# Mutating a minibinder against a DUF402 protein

The target is a DUF402 domain-containing protein from Chloroflexota.

Target sequence: MSASYLTVRKILPDGNEAMRYQGRVLERTARSVTIEAFFARPEVRLPYVTFRTGDRLIEHFYTDRWYNIFELYDVSGGHLKGWYCNIARPAVIDATSILWFDLALDVWVSPAGDVIVLDEDEFVALALDAATQQAARAAVAELRARVERGDAPFAIVIG

Starting minibinder: MDKELFEKSFKIFEEAFEELGGDLEAAQEEAFKRGIAKGYDEEEIERAVLLVRNIFHYYLNYVLN

Computed backbone of the complex, before any changes:
Amino acid sequence: MSASYLTVRKILPDGNEAMRYQGRVLERTARSVTIEAFFARPEVRLPYVTFRTGDRLIEHFYTDRWYNIFELYDVSGGHLKGWYCNIARPAVIDATSILWFDLALDVWVSPAGDVIVLDEDEFVALALDAATQQAARAAVAELRARVERGDAPFAIVIG
Amino acid sequence: MDKELFEKSFKIFEEAFEELGGDLEAAQEEAFKRGIAKGYDEEEIERAVLLVRNIFHYYLNYVLN
């Protein structure tokens, strides 16, 4: 195989690994990795989006930011469905893997730029220390600002 | 992703997986090679095989464990 792969490992707040899967490396910088993956689970229907088996995901992981950003494209026609952003401790990236630590708080961004903060009650229930809570809240604020400005990867404007 | 390509890739991967003793990484590499030999576009078969590999991993770890 000519492509470079990394294994993505999602770690829950309790320390358990929720899932792992392989992604194809598209870009790597000193502080980030972008991979291509495909939703490899049964369909998940949410009020604001449906994740379908085979949906294309462009996943941005950062070693210096308290979030990741998953661009979601539909399996049938390839149209953008939106961005799913997980609030998480900065990812740990090595030669074979991307390890990220989920903090239960998520942000959905629609193609029109509408922002929804998800699972705030679950986040509060974790009773994280003050510095961690502040970092998580700052991450949400940063995401909103990037969406408002149209910064990549939110640069795609749908009219 | 093309549904026909996905279905073909699934069969190719399944056969390789059985032949190679249930080794996901070996099956992924072999399925990719077989797809190329059948004349599929390299990038398209790579993406399809990646999806199939991750589906197998999900079932092996979620359903069977």
């Amino acid at each position: 195989m000519s492509a470079s792969y990394l294994t993505v490992r999602k770690i829950l707040p309790d320390g358990n690994e929720a899932m792992r899967y392989q992604g194809r490396v598209l870009e790597r910088t000193a502080r980030s990795v972008t991979i291509e993956a495909f939703f490899a689970r049964p369909e998940v229907r949410l009020p604001y989006v449906t994740f379908r088996t085979g949906d294309r995901l462009i996943e941005h992981f950062y070693t210096d930011r308290w979030y990741n950003i998953f661009e979601l494209y539909d399996v049938s026609g390839g149209h953008l469905k939106g961005w799913y952003c997980n609030i998480a401790r900065p990812a740990v990236i090595d030669a074979t893997s991307i390890l990220w630590f989920d903090l239960a708080l998520d942000v959905w961004v629609s193609p029109a730029g509408d922002v929804i903060v998800l699972d705030e009650d679950e986040f509060v229930a974790l009773a994280l220390d003050a510095a961690t809570q502040q970092a998580a809240r700052a991450a949400v604020a940063e995401l909103r600002a990037r969406v408002e400005r149209g910064d990549a990867p939110f640069a795609i404007v749908i009219g | 992703m093309d549904k026909e390509l996905f279905e073909k890739s699934f069969k190719i991967f399944e056969e390789a997986f059985e032949e190679l003793g249930g080794d996901l990484e070996a099956a992924q590499e072999e399925a990719f090679k077989r797809g190329i030999a059948k004349g599929y576009d390299e990038e398209e078969i790579e993406r399809a095989v990646l999806l199939v590999r991750n589906i197998f991993h999900y079932y092996l770890n979620y359903v069977l464990n």

All structures and changes in binding described here are computed predictions, unconfirmed by measurement.

## 1. Leu51→Tyr

Binder Leu51, in helix 3, rests against target Phe38, Ala40 and Gly54. Is there any binding penalty from Leu51→Tyr?

Yes, a large one is predicted. The mutant has no reliable bound pose, perhaps because tyrosine is too long and polar for this spot. The starting design remains the incumbent, the best so far.

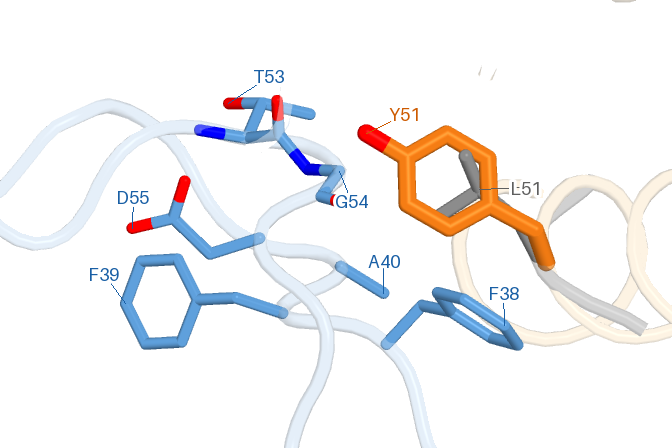
Leu51→Tyr is overlaid on the earlier pose, with the old side chain gray, the new one orange and target residues, including Phe38, Ala40 and Gly54, blue. Each close-up shows one of several predicted models, with close polar atoms joined by dashes; the text counts only contacts that most of the models share.

## 2. Arg53→Trp

Binder Arg53, also in helix 3, lies against target Gln22. Is Arg53→Trp a gain or a loss for binding?

The prediction is a gain, and this mutant becomes the incumbent. Tryptophan still meets Gln22, plausibly offering it a broader, more rigid face. Binder Tyr62 also gains contact with target Met19 and a hydrogen bond to the backbone of target Arg20.

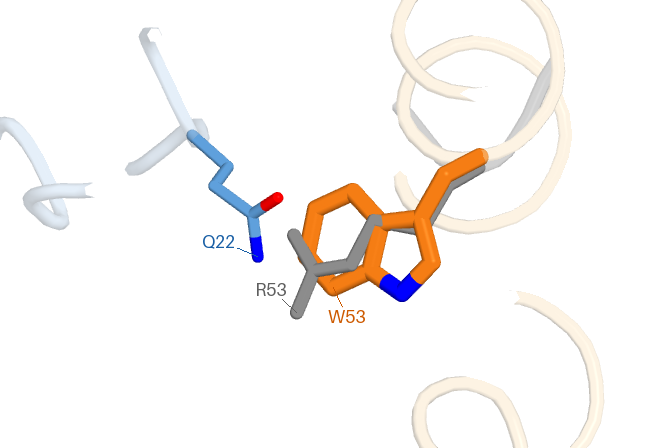
Arg53→Trp is shown beside target Gln22.

## 3. Glu25→Asp and Glu46→Ile

Binder Glu25, in helix 2, has no lasting target contact, while Glu46, in helix 3, hydrogen-bonds to target Tyr5 and leans on Arg24. Can Glu25→Asp with Glu46→Ile be regarded as beneficial?

Yes, the predicted benefit is large, and both mutations pass into the incumbent. Asp25 only grazes target Gln22, while Ile46 sits against target Ala3 and Arg24. Nonpolar packing may outweigh the lost hydrogen bond, but neither mutation can be credited separately.

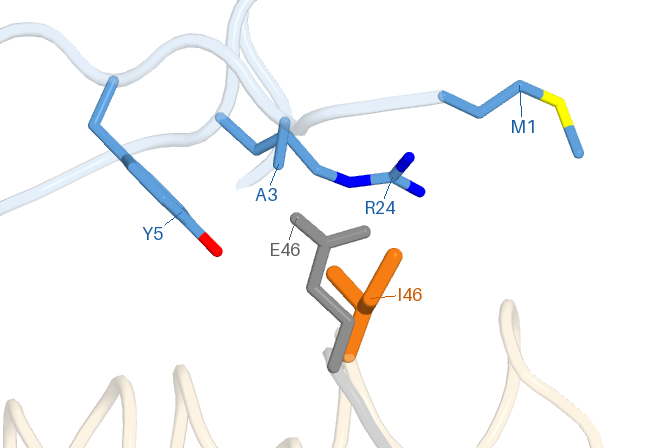
Glu46→Ile is shown with target Met1, Ala3, Tyr5 and Arg24.

## 4. Trp53→Val

Binder Trp53 rests on target Gln22. If the Trp53→Val mutant were built, would it outbind the incumbent?

Probably not; it is predicted to fall far short. Valine still touches Gln22, but presumably covers less surface. Elsewhere, binder Asn54 gains packing on target Tyr21 and Gln22, binder His57 leaves target Arg20, and binder Glu43 nears the like-charged target Glu36.

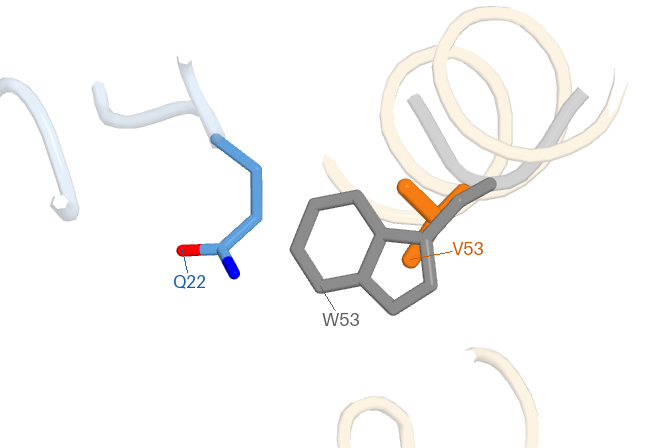
Trp53→Val is shown beside target Gln22.

## 5. Arg47→Ile and Leu51→Phe

Binder Arg47, in helix 3, forms a salt bridge with target Glu36 and, like binder Leu51, touches target Phe38. Do Arg47→Ile and Leu51→Phe carry a binding penalty?

Yes, the computed penalty is heavy. Ile47 keeps only Phe38, while Phe51 retains leucine's partners. Binder Met1 loses its backbone hydrogen bond with target Val75, and binder Ile55 leaves target Ala40. The missing salt bridge may contribute, though the two mutations are not separated here.

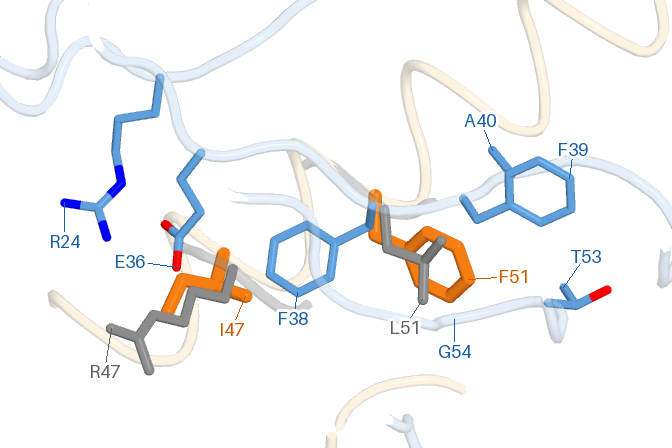
Arg47→Ile and Leu51→Phe appear near target Glu36, Phe38, Ala40 and Gly54.

## 6. Asp25→Gly and Leu51→Ile

Binder Asp25 brushes target Gln22, and binder Leu51 meets target Phe38, Ala40 and Gly54. Do Asp25→Gly and Leu51→Ile amount to a gain or a loss?

They amount to a large predicted loss, with no dependable placement on the target. Glycine might loosen helix 2 and isoleucine might fit poorly, so either could be responsible.

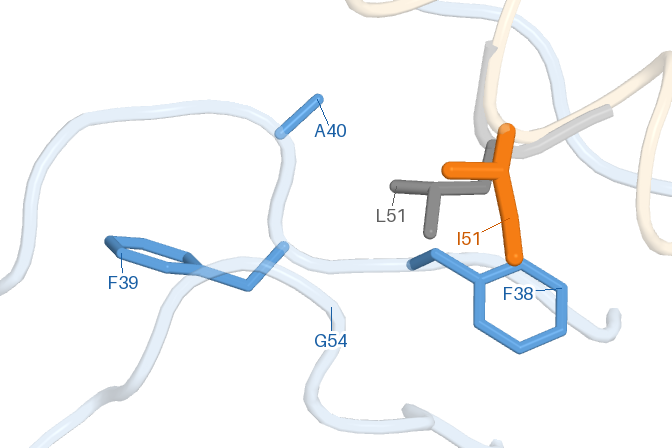
Leu51→Ile is shown with target Phe38, Phe39, Ala40 and Gly54.

## 7. Glu42→Met

Binder Glu42, early in helix 3, only just reaches target Met1. Can Glu42→Met be considered helpful for engaging the target?

No, it is predicted to be strongly detrimental. The methionine makes only a glancing contact with target Ser2. Such faint contacts do not explain the result.

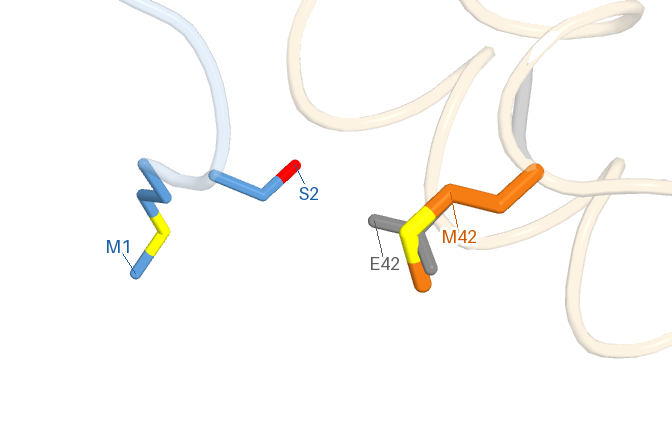
Glu42→Met is shown near target Met1 and Ser2.

## 8. Gln28→Val and Tyr62→Gln

Binder Gln28, in helix 2, hydrogen-bonds to target Gln22. Binder Tyr62, late in helix 3, engages target Met19 and the Arg20 backbone. Would a mutant with Gln28→Val and Tyr62→Gln beat the incumbent?

Probably not; its computed binding is far poorer and its pose uncertain. Valine's side chain cannot hydrogen-bond and glutamine lacks a ring, and either loss could matter.

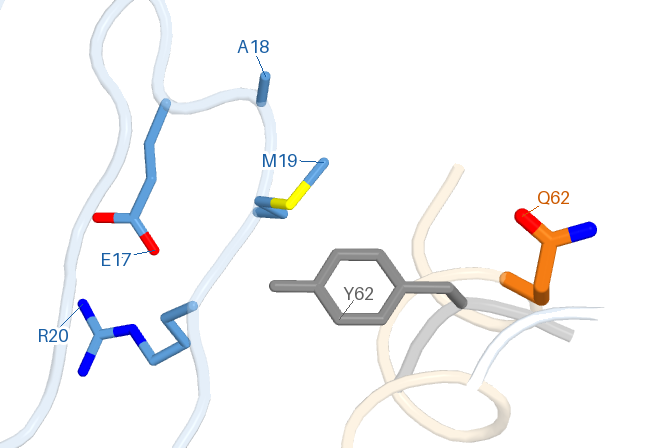
Tyr62→Gln is shown with target Glu17, Ala18, Met19 and Arg20.

## 9. Arg47→Phe

Binder Arg47 pairs with target Glu36 and lies on Phe38, but also sits near the target's positive Arg24 and Arg56. Does Arg47→Phe cost any binding?

Yes, the predicted cost is large, and no trustworthy pose emerges. Pairing with Glu36 seems to be worth more than relief from the nearby like charges.

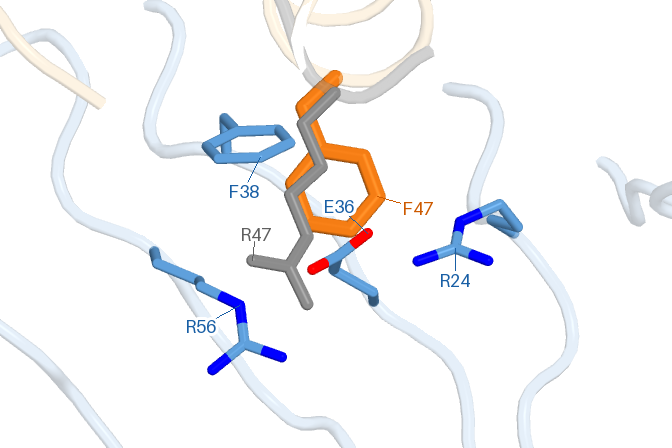
Arg47→Phe is shown among target Arg24, Glu36, Phe38 and Arg56.

## 10. Ile46→Ser

Binder Ile46 nestles against target Ala3 and Arg24. Does binding gain or lose from Ile46→Ser?

It is predicted to lose a great deal. Serine gives up Ala3 and scarcely reaches Arg24, suggesting that this position needs nonpolar bulk.

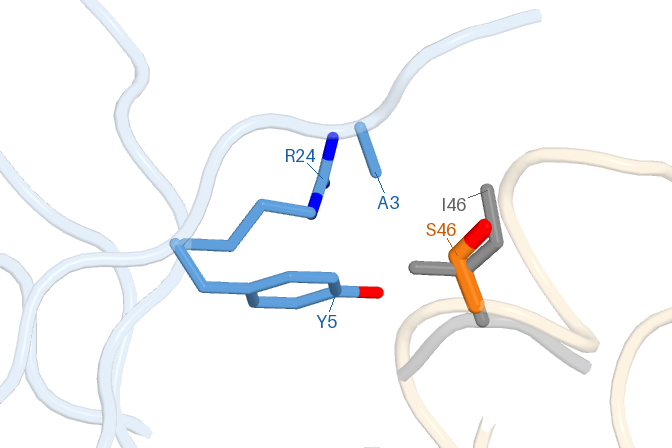
Ile46→Ser is shown with target Ala3, Tyr5 and Arg24.

## 11. Arg47→Asn

Binder Arg47 reaches both Glu36 and Phe38 on the target. Can Arg47→Asn be regarded as beneficial?

No, it is highly detrimental to modelled binding. Asparagine keeps Phe38 and hydrogen-bonds to target Arg24, but loses Glu36. Binder Glu43 now lies near that target glutamate, so repulsion may compound the loss of the salt bridge.

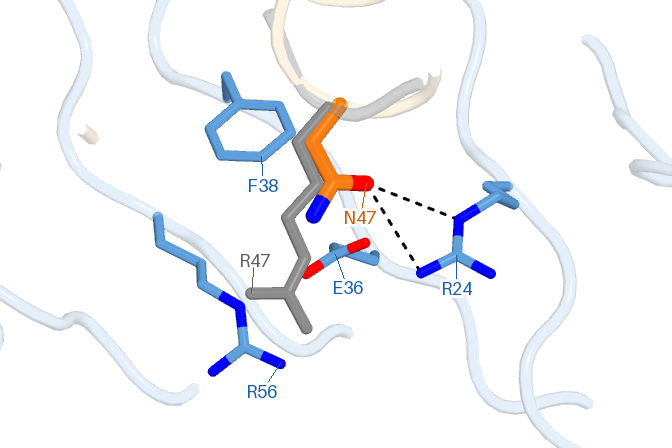
Arg47→Asn is shown among target Arg24, Glu36, Phe38 and Arg56.

## 12. Ile46→Asp and Trp53→Tyr

Binder Ile46 touches target Ala3 and Arg24, and binder Trp53 touches target Gln22. If built, would the Ile46→Asp, Trp53→Tyr mutant surpass the incumbent?

Probably not; it is expected to bind far less well. Asp46 gains a hydrogen bond to target Tyr5 and a salt bridge with Arg24, and Tyr53 keeps Gln22. Some packing appears elsewhere, but binder Leu50 comes off target Phe38. The new polar links apparently fail to repay lost nonpolar contact, though either mutation could be at fault.

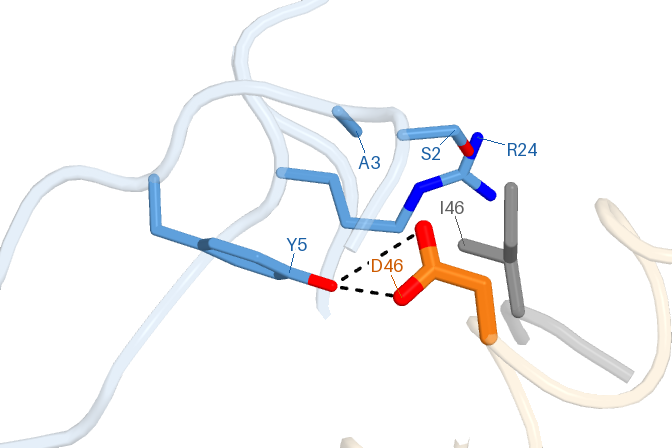
Ile46→Asp is shown with target Ser2, Ala3, Tyr5 and Arg24.

## 13. Arg47→His

Binder Arg47 offers target Glu36 a positive charge while resting on Phe38. Is there a binding penalty from Arg47→His?

Yes, one is predicted, though it is smaller than for the other replacements here. Histidine touches both residues and hydrogen-bonds to target Arg24 and Glu36, while binder Glu43 again nears Glu36. Keeping hold of Glu36 may soften the loss, but a mostly neutral ring probably cannot replace a salt bridge.

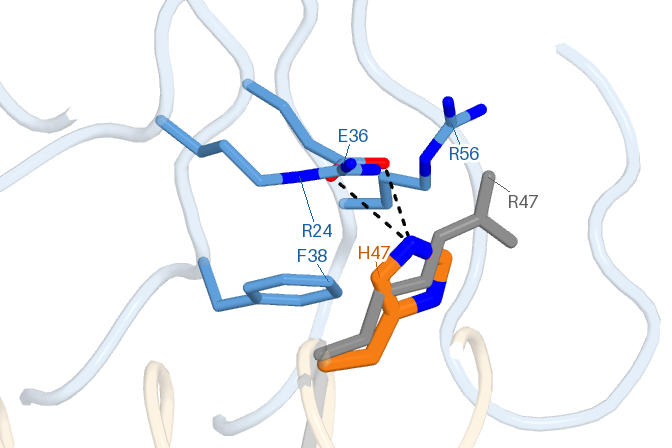
Arg47→His is shown among target Arg24, Glu36, Phe38 and Arg56.

## 14. His57→Trp

Binder His57, in helix 3, lies against target Arg20. Would you call His57→Trp a gain or a loss?

By prediction it is a large loss. Tryptophan still touches Arg20, but binder Tyr62 loses both target Met19 and its hydrogen bond to the Arg20 backbone. The bigger ring may hold the end of the helix away.

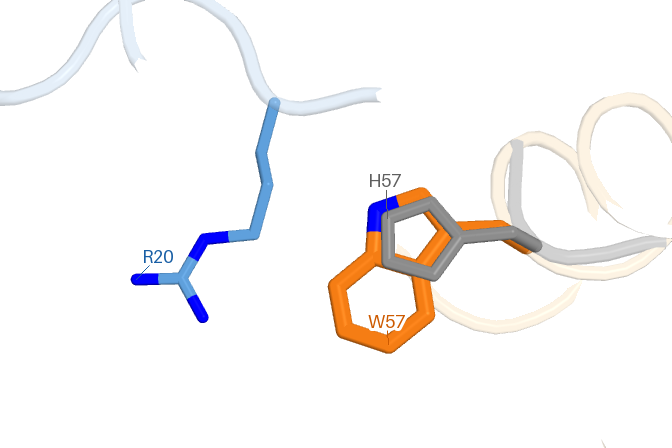
His57→Trp is shown beside target Arg20.

## 15. Leu50→Tyr and Tyr58→Thr

In helix 3, binder Leu50 sits among target Tyr5, Gln22, Gly23 and Phe38, and binder Tyr58 rests on target Arg41 and Pro42. Are Leu50→Tyr and Tyr58→Thr beneficial together?

No, they are predicted to be very harmful, and the mutant cannot be placed reliably. Crowding at position 50, loss of the ring at 58, or both could be the cause.

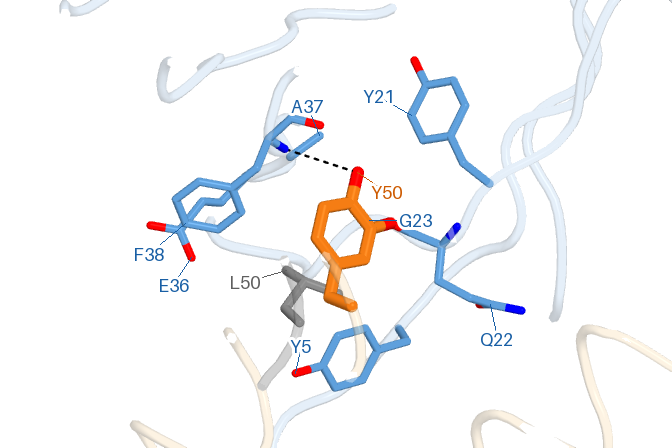
Leu50→Tyr appears near target Tyr5, Gln22, Gly23 and Phe38.

## 16. Tyr62→Trp

Binder Tyr62 touches target Met19 and hydrogen-bonds to the Arg20 backbone. Assuming the Tyr62→Trp mutant were made, would it beat the incumbent?

Probably not; its predicted binding falls far behind. Tryptophan finds no stable target contact, which suggests that tyrosine's shape and hydroxyl count for more than ring size.

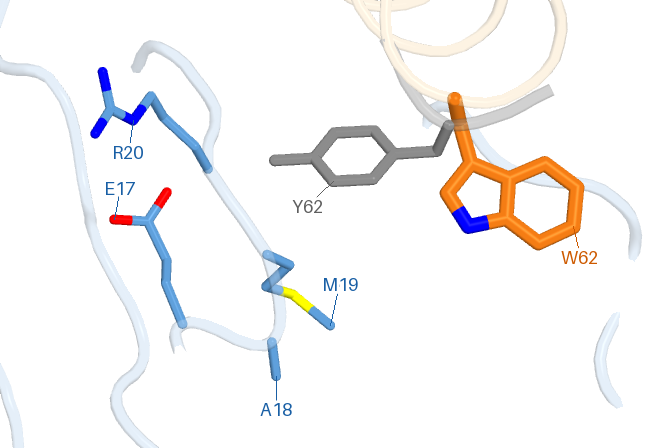
Tyr62→Trp is shown with target Glu17, Ala18, Met19 and Arg20.

## 17. Leu51→Ile

Binder Leu51 spans target Phe38, Ala40 and Gly54. Does Leu51→Ile alone bring any penalty?

Yes, a severe one is predicted. Isoleucine keeps only Phe38, perhaps because branching nearer the backbone changes its fit. Binder Trp53 and Asn54 gain packing on target Tyr21 and Gln22, respectively, but binder Met1 loses target Phe38 and Val75, and binder Ile55 loses target Ala40. This mutation could by itself account for the loss in mutant 6.

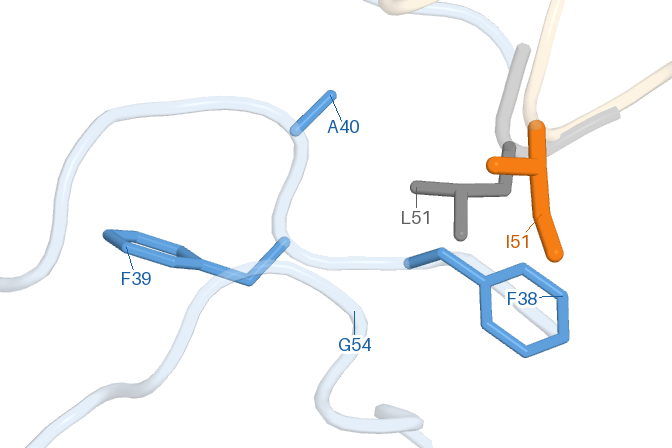
Leu51→Ile is shown with target Phe38, Phe39, Ala40 and Gly54.

## 18. Leu51→Phe and Ile55→Val

Binder Leu51 and Ile55, a helical turn apart, share target Ala40. Is Leu51→Phe with Ile55→Val a gain or a loss?

The computed result is a loss. Phe51 keeps leucine's partners and adds target Thr53, while Val55 still touches Ala40. The contacts neither explain the decline nor single out a mutation.

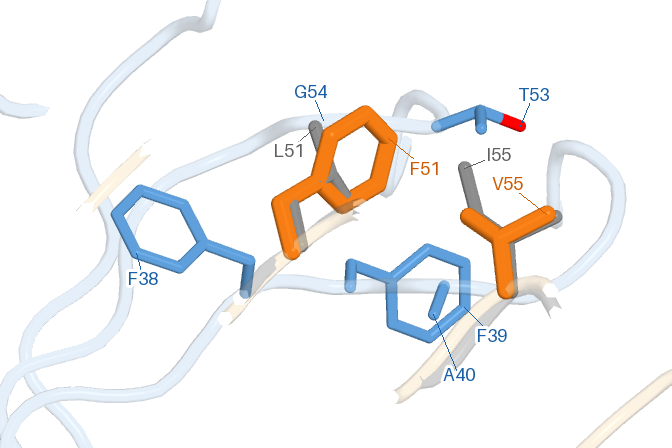
Leu51→Phe and Ile55→Val appear near target Phe38, Ala40, Thr53 and Gly54.

## The best design and what the target favors

The best design carries Glu25→Asp, Glu46→Ile and Arg53→Trp. Its interface is modelled with confidence, and it is predicted to bind far better than the start.

Final sequence: MDKELFEKSFKIFEEAFEELGGDLDAAQEEAFKRGIAKGYDEEEIIRAVLLVWNIFHYYLNYVLN

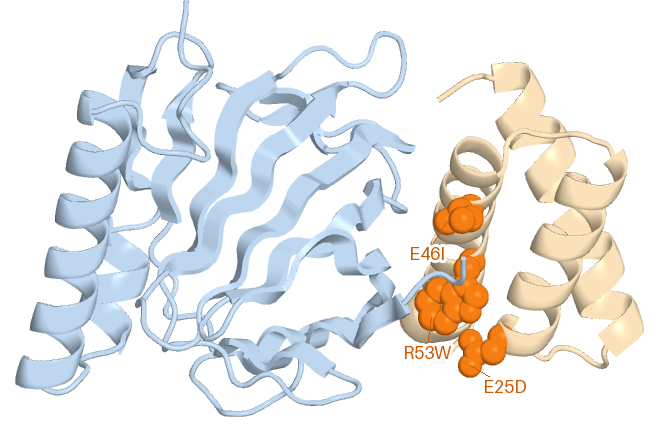
The final complex shows the target in pale blue and the binder in pale orange, with the mutated side chains as orange spheres.

The predictions favor a binder that lays helix 3 against the target's strands, with nonpolar side chains that fit closely. Binder Leu50 and Leu51 meet target Phe38, binder Ile46 covers target Ala3 and Arg24, and binder Ile55 touches target Ala40. Alongside them, a long, positive side chain at binder position 47 is favored for pairing with target Glu36.

Farther along, the favored residues are particular aromatics: binder Trp53 on target Gln22, binder His57 on target Arg20, and binder Tyr62 on target Met19 and the Arg20 backbone. Binder Tyr58 adds packing, and binder Gln28 and Asn54 hydrogen-bond to target Gln22, though these positions, like 50 and 55, are never mutated alone.

In the binder, the predictions argue against reshaping Leu51, removing the charge of Arg47, making position 46 small or polar, shrinking Trp53, or putting tryptophan at 57 or 62. They also favor glutamate over methionine at 42, for reasons the contacts leave unclear.